User: A tryptophan sits in a helix of my target, among tyrosines and aliphatic side chains. The target is a DUF1307 domain-containing protein from Erysipelotrichaceae, and the binder is a nanobody.

Target sequence: MKKLMVIMALCMMMVGCNSDDHEMVCTYKKDKDKGTITVRYSGDKIKQLQFDATQYIDSDLLDEVGEKDFEAYWRKNVEAYNKEGVSVDSAYDKETRMASMQIDVSLDQLKDRNYSDFYLNDNLSLKSFKKRVEDQLNYTCK

Starting nanobody: QVQLQESGGGLVQAGGSLRLSCAASGNIIDLIVLGWYRQAPGKEREFVAAITSSGSTRYADSVKGRFTISRDNAKNTVYLQMNSLKPEDTAVYYCASRKGKYWGQGTQVTVSS

Here is the predicted structure of the unmutated complex.
């Protein structure tokens, strides 16, 4: 935990990291839902994606799923993304009905080239990704 | 935002079969439950079938035993296999997310006697 936070803080404090890698941050917020996509790239080629999202689980969805343990159900859905090159984490707060997920994708380690799960094309184009998440998912990327 | 695109509708004789497809895209939470609804002329849109991301299914009584819903999570595509079709199955079939929070444009299915 401390080492990860220190690494993240150092990168964010060093404006315009002196490597070929750059960072784009995309954000989304509507009502109780929010999301962040952090993109590491070089030129127009994406190297890493980090998805962080929190969404409210309304009563209609709970009833439709019909699971008495929604936390376990949510974990199973997020864990379906877990594979070599993809790390996942999930949480569900029963009192607030807020579900969260973190998905970290390292493109150099990704053996399964099913890129559409992450809004990527075959070229791993930053420009294409930005357009897709802004147009289809209402993110704003900076 | 969720995008739903149906295909596979058409004209078929009673007793025949047809397979509908729906390509879906959107956030994970909005794709957990996908389904099919239908609307005949002059009638309200009615539930046909639904499937969760874990594979649990539900069917309207009128289609049980004849229709099968399935999904391919890798392609985010849901299918409706319709067998033993009857003229009363004639309708526009809509792919839907989360009990119709999101709808596709619909595909026409016409079953002739």
């Amino acid at each position: 935990m401390k080492k990860l936070m220190v690494i993240m803080a150092l990168c964010m404090m060093m404006v315009g990291c002196n490597s070929d890698d750059h960072e784009m941050v995309c954000t989304y917020k509507k009502d109780k839902d929010k999301g962040t996509i952090t993109v590491r790239y070089s030129g127009d080629k994406i190297k890493q994606l980090q998805f962080d999202a929190t969404q409210y689980i309304d009563s209609d969805l709970l009833d439709e799923v019909g699971e008495k343990d929604f936390e376990a159900y949510w974990r199973k859905n997020v864990e379906a993304y877990n594979k070599e090159g993809v790390s996942v984490d999930s949480a569900y707060d029963k009192e607030t009905r807020m579900a969260s997920m973190q998905i970290d994708v390292s493109l150099d380690q990704l053996k399964d080239r099913n890129y559409s799960d992450f809004y990527l094309n075959d070229n791993l184009s930053l420009k294409s990704f930005k357009k897709r998440v802004e147009d289809q998912l209402n993110y704003t990327c900076k | 935002q969720v995008q739903l695109q149906e295909s596979g509708g058409g004209l078929v004789q009673a007793g025949g079969s047809l397979r509908l497809s729906c390509a879906a895209s959107g956030n994970i939470i909005d794709l957990i439950v996908l389904g099919w609804y239908r609307q005949a002329p002059g009638k309200e849109r009615e539930f046909v079938a639904a499937i969760t991301s874990s594979g649990s299914t539900r069917y309207a009584d009128s289609v049980k035993g004849r229709f099968t819903i399935s999904r391919d999570n890798a392609k985010n595509t849901v299918y409706l296999q319709m067998n033993s079709l009857k003229p009363e199955d004639t309708a526009v079939y809509y792919c839907a997310s989360r009990k119709g929070k999101y709808w596709g444009q619909g595909t026409q299915v016409t079953v002739s006697s």

How do the two meet?

Reply: That tryptophan is target W74, and the nanobody's CDR1 lies against it. Residues are numbered sequentially along each chain, with no antibody scheme. Every structure and binding outcome here is a computed prediction, not a measurement.

User: The first candidate has N27R, I28R and V33L, all in CDR1. What happens?

Reply: N27 grazes target Q55, Y119 and L137, I28 nestles against target W74, Y81 and M101, and V33 rests on target E64. The candidate ranks worse than the start, with no reliable pose. A charge in that hydrophobic patch may be costly, but the three mutations cannot be separated.

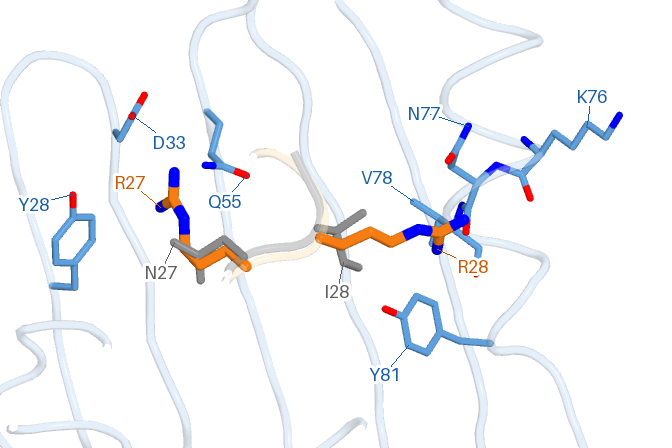
I28R and N27R laid onto the earlier pose near target Q55, N77 and Y81, with old side chains gray, new ones orange and target residues blue. Dashes in these pictures mark polar contacts in a single prediction; only those that persist from model to model count as bonds in the text.

User: What about I29M in CDR1, with S54T and R58K in CDR2?

Reply: I29 contacts target Q55, I57 and W74, S54 brushes target Y73 and K76, and R58 forms a salt bridge with target E64. This combination is predicted to bind more weakly, and its placement is uncertain. Flexible methionine might fit less snugly than isoleucine, though it is not tested alone.

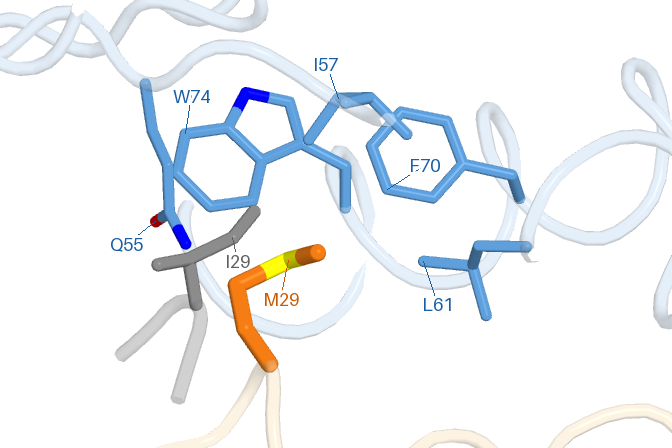
I29M beside target Q55, I57 and W74.

User: And N27G by itself?

Reply: It removes a side chain that only skims target Q55, Y119 and L137. The candidate ranks worse and has no dependable pose. Such light contacts hardly explain that; glycine may loosen CDR1.

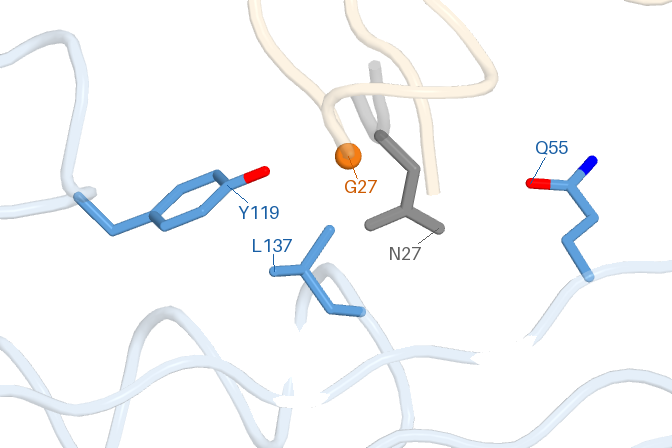
N27G near target Q55, Y119 and L137.

User: Suppose N27S and V33Y come with T52V in CDR2.

Reply: Besides N27's light contacts and V33's packing on target E64, this alters a threonine that just reaches target Y73. Predicted binding is weaker, with no clear docking position. The bulky tyrosine could crowd the interface, but either other mutation could be responsible.

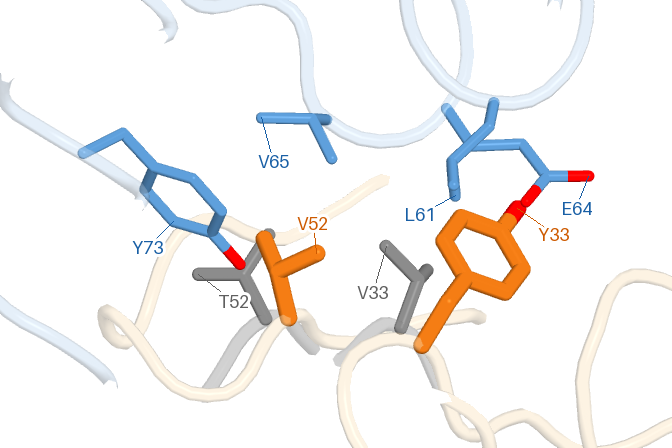
V33Y and T52V near target E64 and Y73.

User: How does I32T in CDR1 fare?

Reply: I32 leans on the rings of target Y73 and W74. With threonine, the nanobody ranks worse and cannot be placed with confidence. A smaller, more polar side chain probably covers those rings poorly.

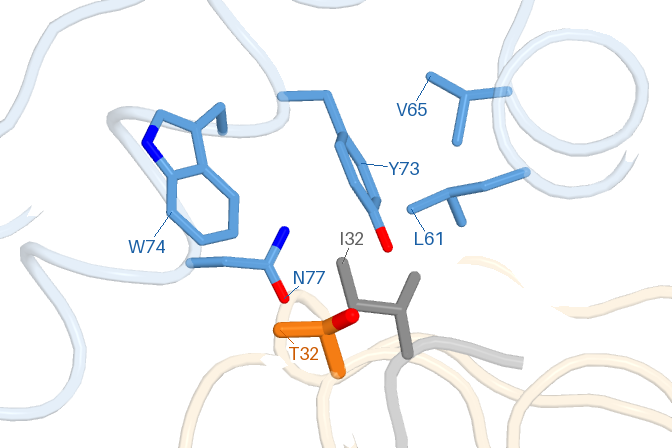
I32T facing target Y73 and W74.

User: What does I28N do?

Reply: It replaces the isoleucine lying against target W74, Y81 and M101. The candidate is predicted to bind more weakly, and no convincing pose emerges. Asparagine is similar in size, so its polarity is the likely problem: burying an amide costs hydrogen bonds to water.

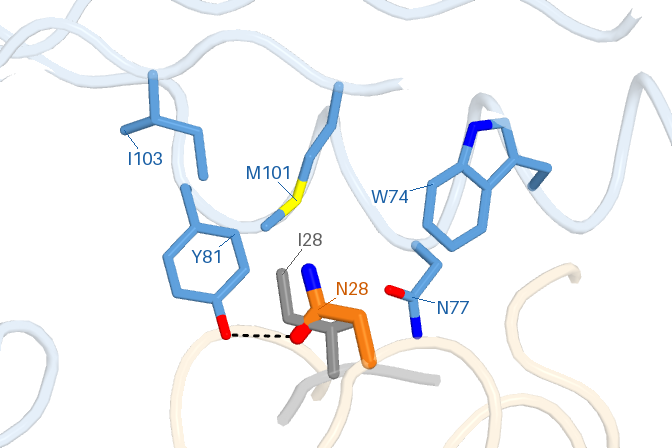
I28N among target W74, Y81 and M101.

User: Take I28F and V33S, plus K99R in CDR3.

Reply: I28 occupies that same patch, while V33 and K99 both touch target E64. Together the mutations rank worse, leaving the pose unresolved. Phenylalanine stays hydrophobic but may be too large, a guess that the other two changes leave open.

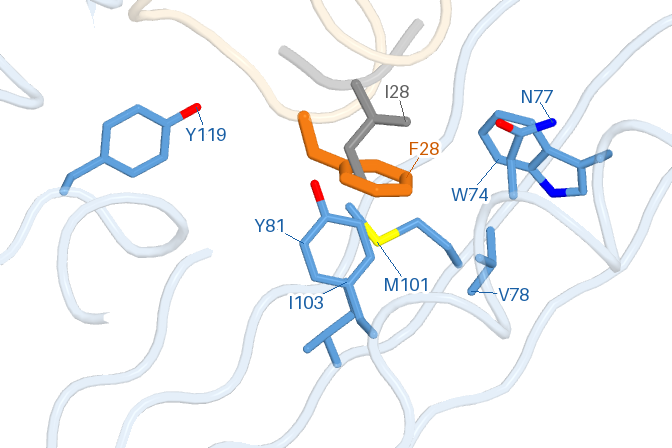
I28F surrounded by target W74, Y81, M101 and I103.

User: What about R58N alone?

Reply: R58 pairs with the negative charge of target E64. The prediction is weaker binding, without a trustworthy pose. Short, neutral asparagine cannot make that salt bridge, which likely accounts for the loss.

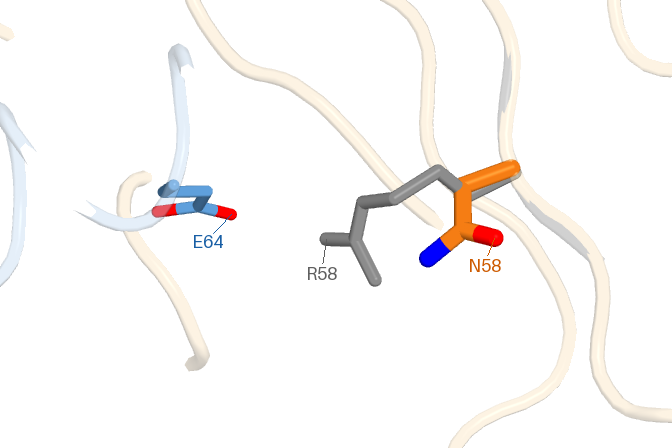
R58N laid onto the earlier pose, opposite target E64.

User: And G26L, at the start of CDR1?

Reply: G26 hydrogen-bonds through its backbone to target Y119. Leucine ranks worse, and the complex is no longer well defined. The bond may depend on a close approach or backbone shape that glycine allows more easily.

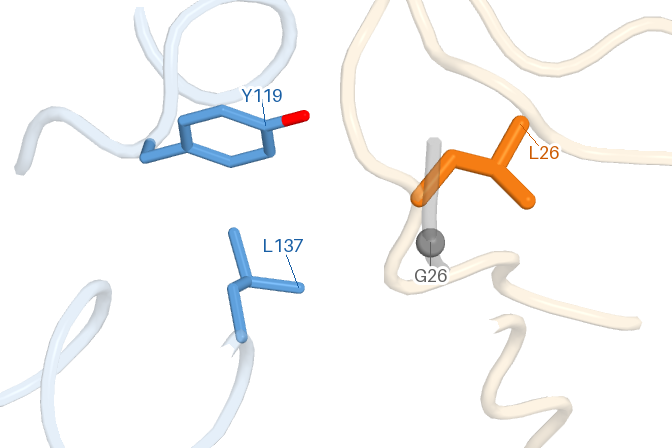
G26L near target Y119 and L137.

User: How about I28E?

Reply: Again the outgoing isoleucine packs against target W74, Y81 and M101. This candidate is predicted to bind more weakly and finds no settled position. The patch probably resists burying a charge. Arginine, asparagine, phenylalanine and glutamate all appear here in poorer candidates, consistent with a need for compact, nonpolar bulk.

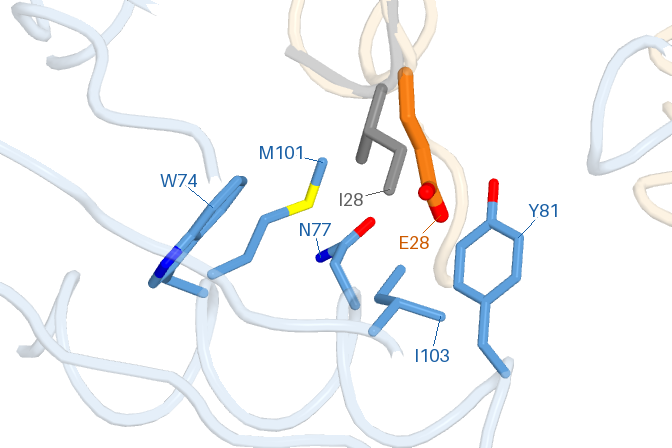
I28E laid onto the earlier pose among target W74, Y81 and M101.

User: What if S54A and R58K are combined with R98V in CDR3?

Reply: S54 lightly touches target Y73 and K76, R58 pairs with target E64, and R98 both bridges to target D58 and packs against target L61. The candidate ranks far better and becomes the current lead, carrying all three mutations forward.

The pose shifts. A54 packs on target K76 and N77, with a backbone hydrogen bond to N77. K58 keeps the salt bridge, and V98 has no lasting target contact. Binder N27 now packs and hydrogen-bonds with target Y139, and binder Q1 meets target L137. Binder I32 leaves target Y73, and binder V33 leaves target E64. Closer seating of CDR2 on the helix may help, but no single mutation can take the credit.

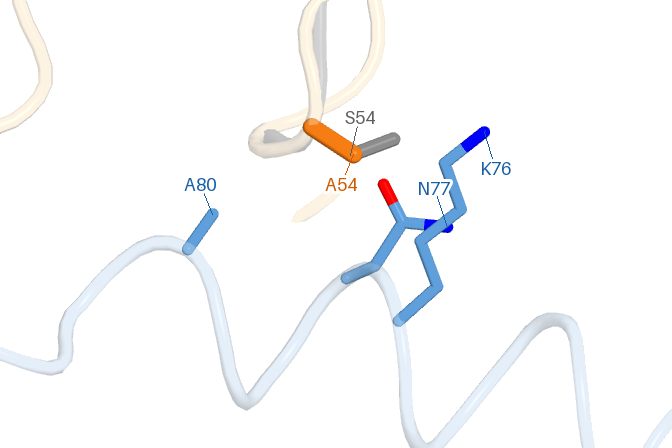
S54A near target K76, N77 and A80, with the old binder laid onto the new pose.

User: From that lead, what does K99H do?

Reply: K99 now only brushes target D60 and E64. Histidine ranks about the same, so the current lead stays. H99 packs against target L61 and binder K58 adds packing on target E64, while binder framework residue N73 loses target Y81. These small changes may cancel out.

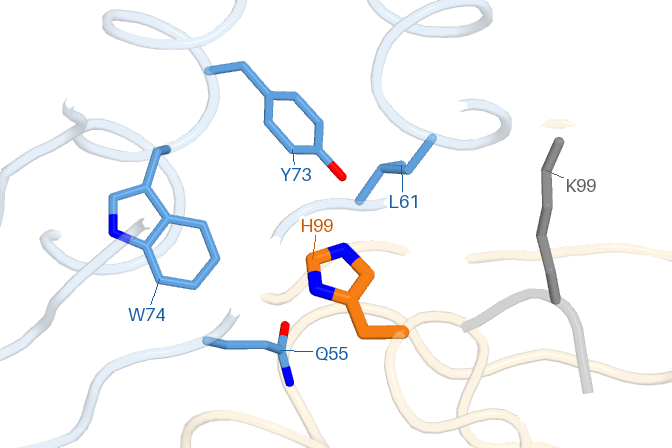
K99H near target L61 and W74, with the old binder laid onto the new pose.

User: And K99N?

Reply: It replaces the same lysine, with its faint contacts to target D60 and E64. This candidate is predicted to bind much more tightly and takes over as the current lead.

N99 hydrogen-bonds to target Q55. Binder K101 gains a salt bridge with target D58, binder T52 packs on target N77, and binder K58 packs on target E64. Binder Q1 and N73 lose their packing, and binder S53 loses one hydrogen bond to target N77. The short amide seems to supply a bond that neither lysine nor histidine makes, perhaps also helping CDR3 settle.

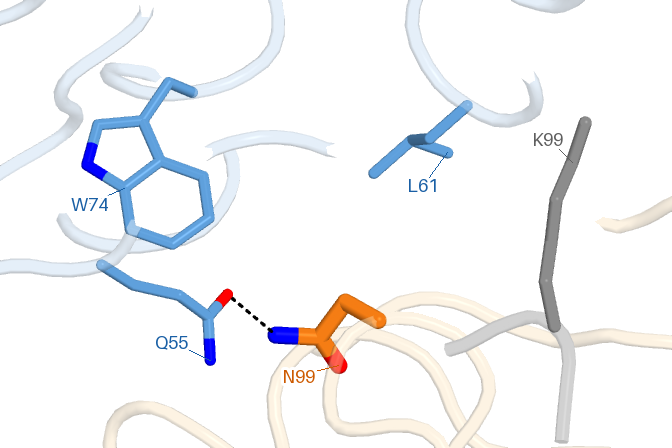
K99N near target Q55, L61 and W74, with the old binder laid onto the new pose.

User: What happens on going back to arginine with K58R?

Reply: K58 both packs against target E64 and forms a salt bridge with it. The ranking is essentially unchanged, and the current lead keeps lysine. Arginine makes both contacts too, though binder S53 loses a backbone hydrogen bond to target N77. Given the R58N result, a long, positive side chain seems to be what matters.

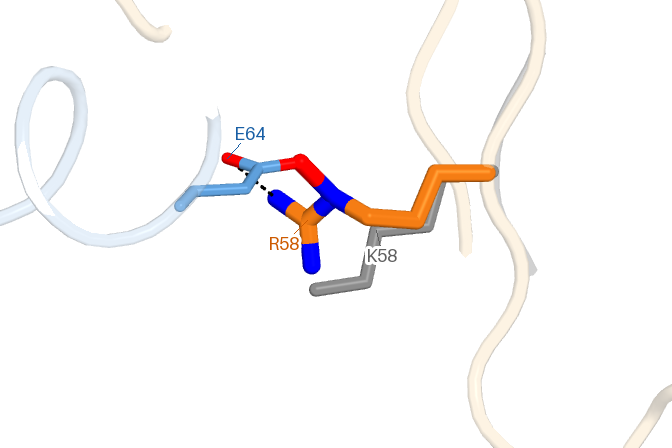
K58R beside target E64.

User: How does I29F compare?

Reply: In the current lead, I29 sits between target W74 and the strand residues A53, T54, Q55 and M101. Phenylalanine ranks far worse, with no credible pose. Its rigid ring probably overfills the space. Methionine's earlier showing also fits a preference for isoleucine's shape, though other mutations accompanied it.

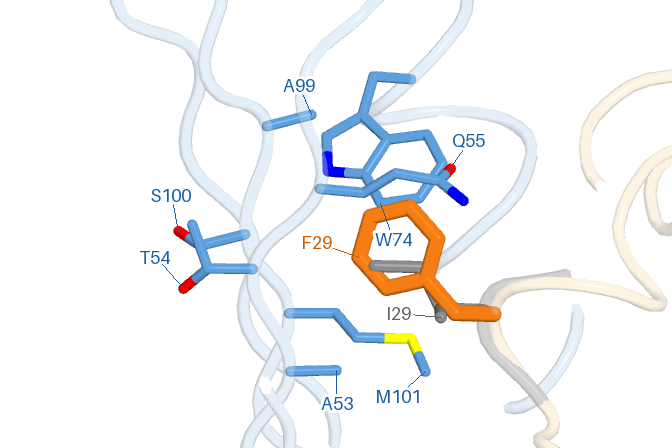
I29F among target A53, T54, Q55, W74 and M101.

User: Consider G26S and D30E in CDR1, with T52I.

Reply: G26 bonds through its backbone to target Y119, and D30 hydrogen-bonds to target Q55. T52 packs on target Y73 and N77 and hydrogen-bonds to N77. Much weaker binding is predicted, and the placement becomes unreliable. Isoleucine has no hydroxyl and glutamate is longer than aspartate, so several bonds could suffer at once.

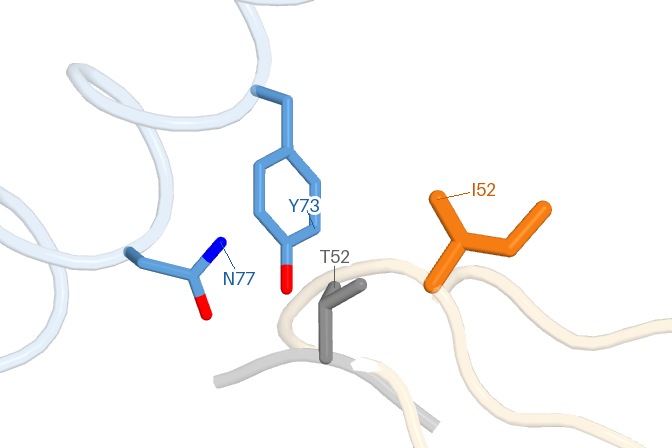
T52I next to target Y73 and N77.

User: What about D30S, A54S and N99G?

Reply: D30 and N99 each hydrogen-bond to target Q55, while A54 lies against target K76 and N77. The trio ranks far worse and yields no firm pose. Losing both partners of Q55 is a plausible cause, although the return to serine at binder position 54 may contribute.

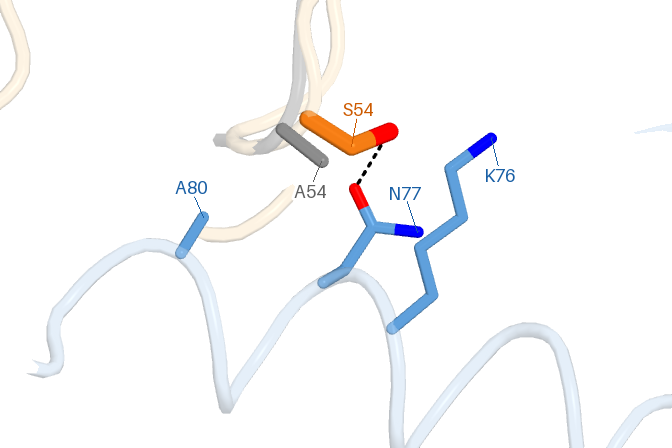
A54S near target K76, N77 and A80.

User: And I29Y and I32Y, with S53H in CDR2?

Reply: I29 fills the space beside target W74, and I32 contacts target W74, N77 and Y81. S53 packs on target Y81 and makes backbone-mediated hydrogen bonds with target N77. The candidate is predicted to bind far more weakly, with its position undetermined. Three added rings likely crowd the interface, in keeping with I29F.

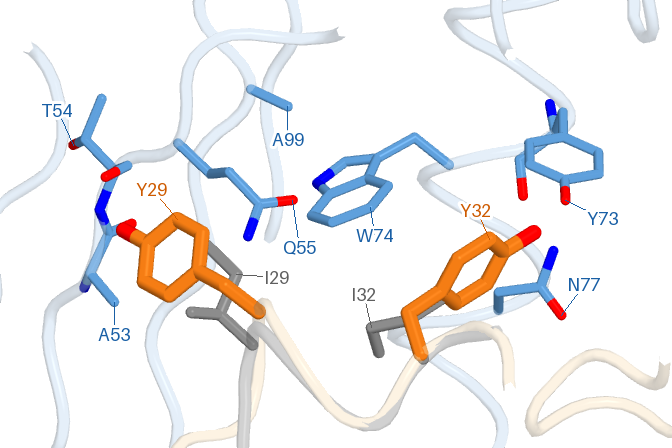
I29Y and I32Y laid onto the earlier pose near target Q55, Y73, W74 and N77.

User: Which design comes out on top?

Reply: The one carrying S54A, R58K, R98V and K99N. It ranks far better than the start, and its interface is predicted with confidence.

Final nanobody: QVQLQESGGGLVQAGGSLRLSCAASGNIIDLIVLGWYRQAPGKEREFVAAITSAGSTKYADSVKGRFTISRDNAKNTVYLQMNSLKPEDTAVYYCASVNGKYWGQGTQVTVSS

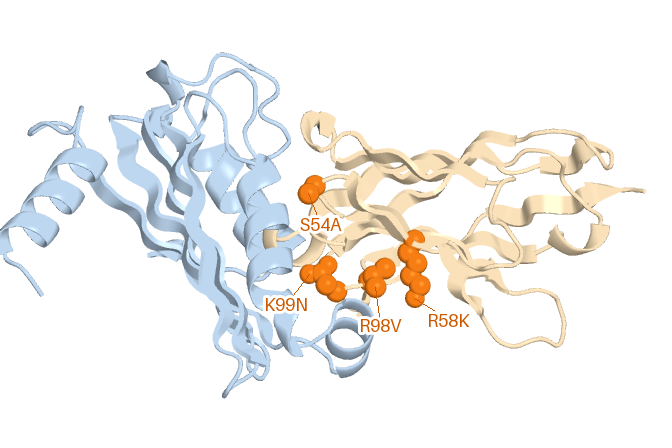
The whole final complex, with the target pale blue, the binder pale orange and side chains that differ from the start as orange spheres.

User: So what does this target want from a binder?

Reply: The predictions favor compact hydrophobic side chains in CDR1. Binder I28 packs against target Y81, M101, I103 and F118, while binder I29 and I32 flank target W74. Next to them, binder G26 and the I28 backbone bond to target Y119, and binder N27 to target Y139.

Around that core, the predictions favor short polar residues, binder D30 and N99, for target Q55. Small residues, binder T52, S53 and A54, suit the helix at target N77, though their separate contributions are untested. Target E64 takes lysine or arginine at binder position 58, and target D58 pairs with binder K101.

In the binder, the predictions argue against polar or charged replacements for I28, threonine at 32, a ring at 29, leucine at 26, glycine at 27 and losing the positive charge at 58.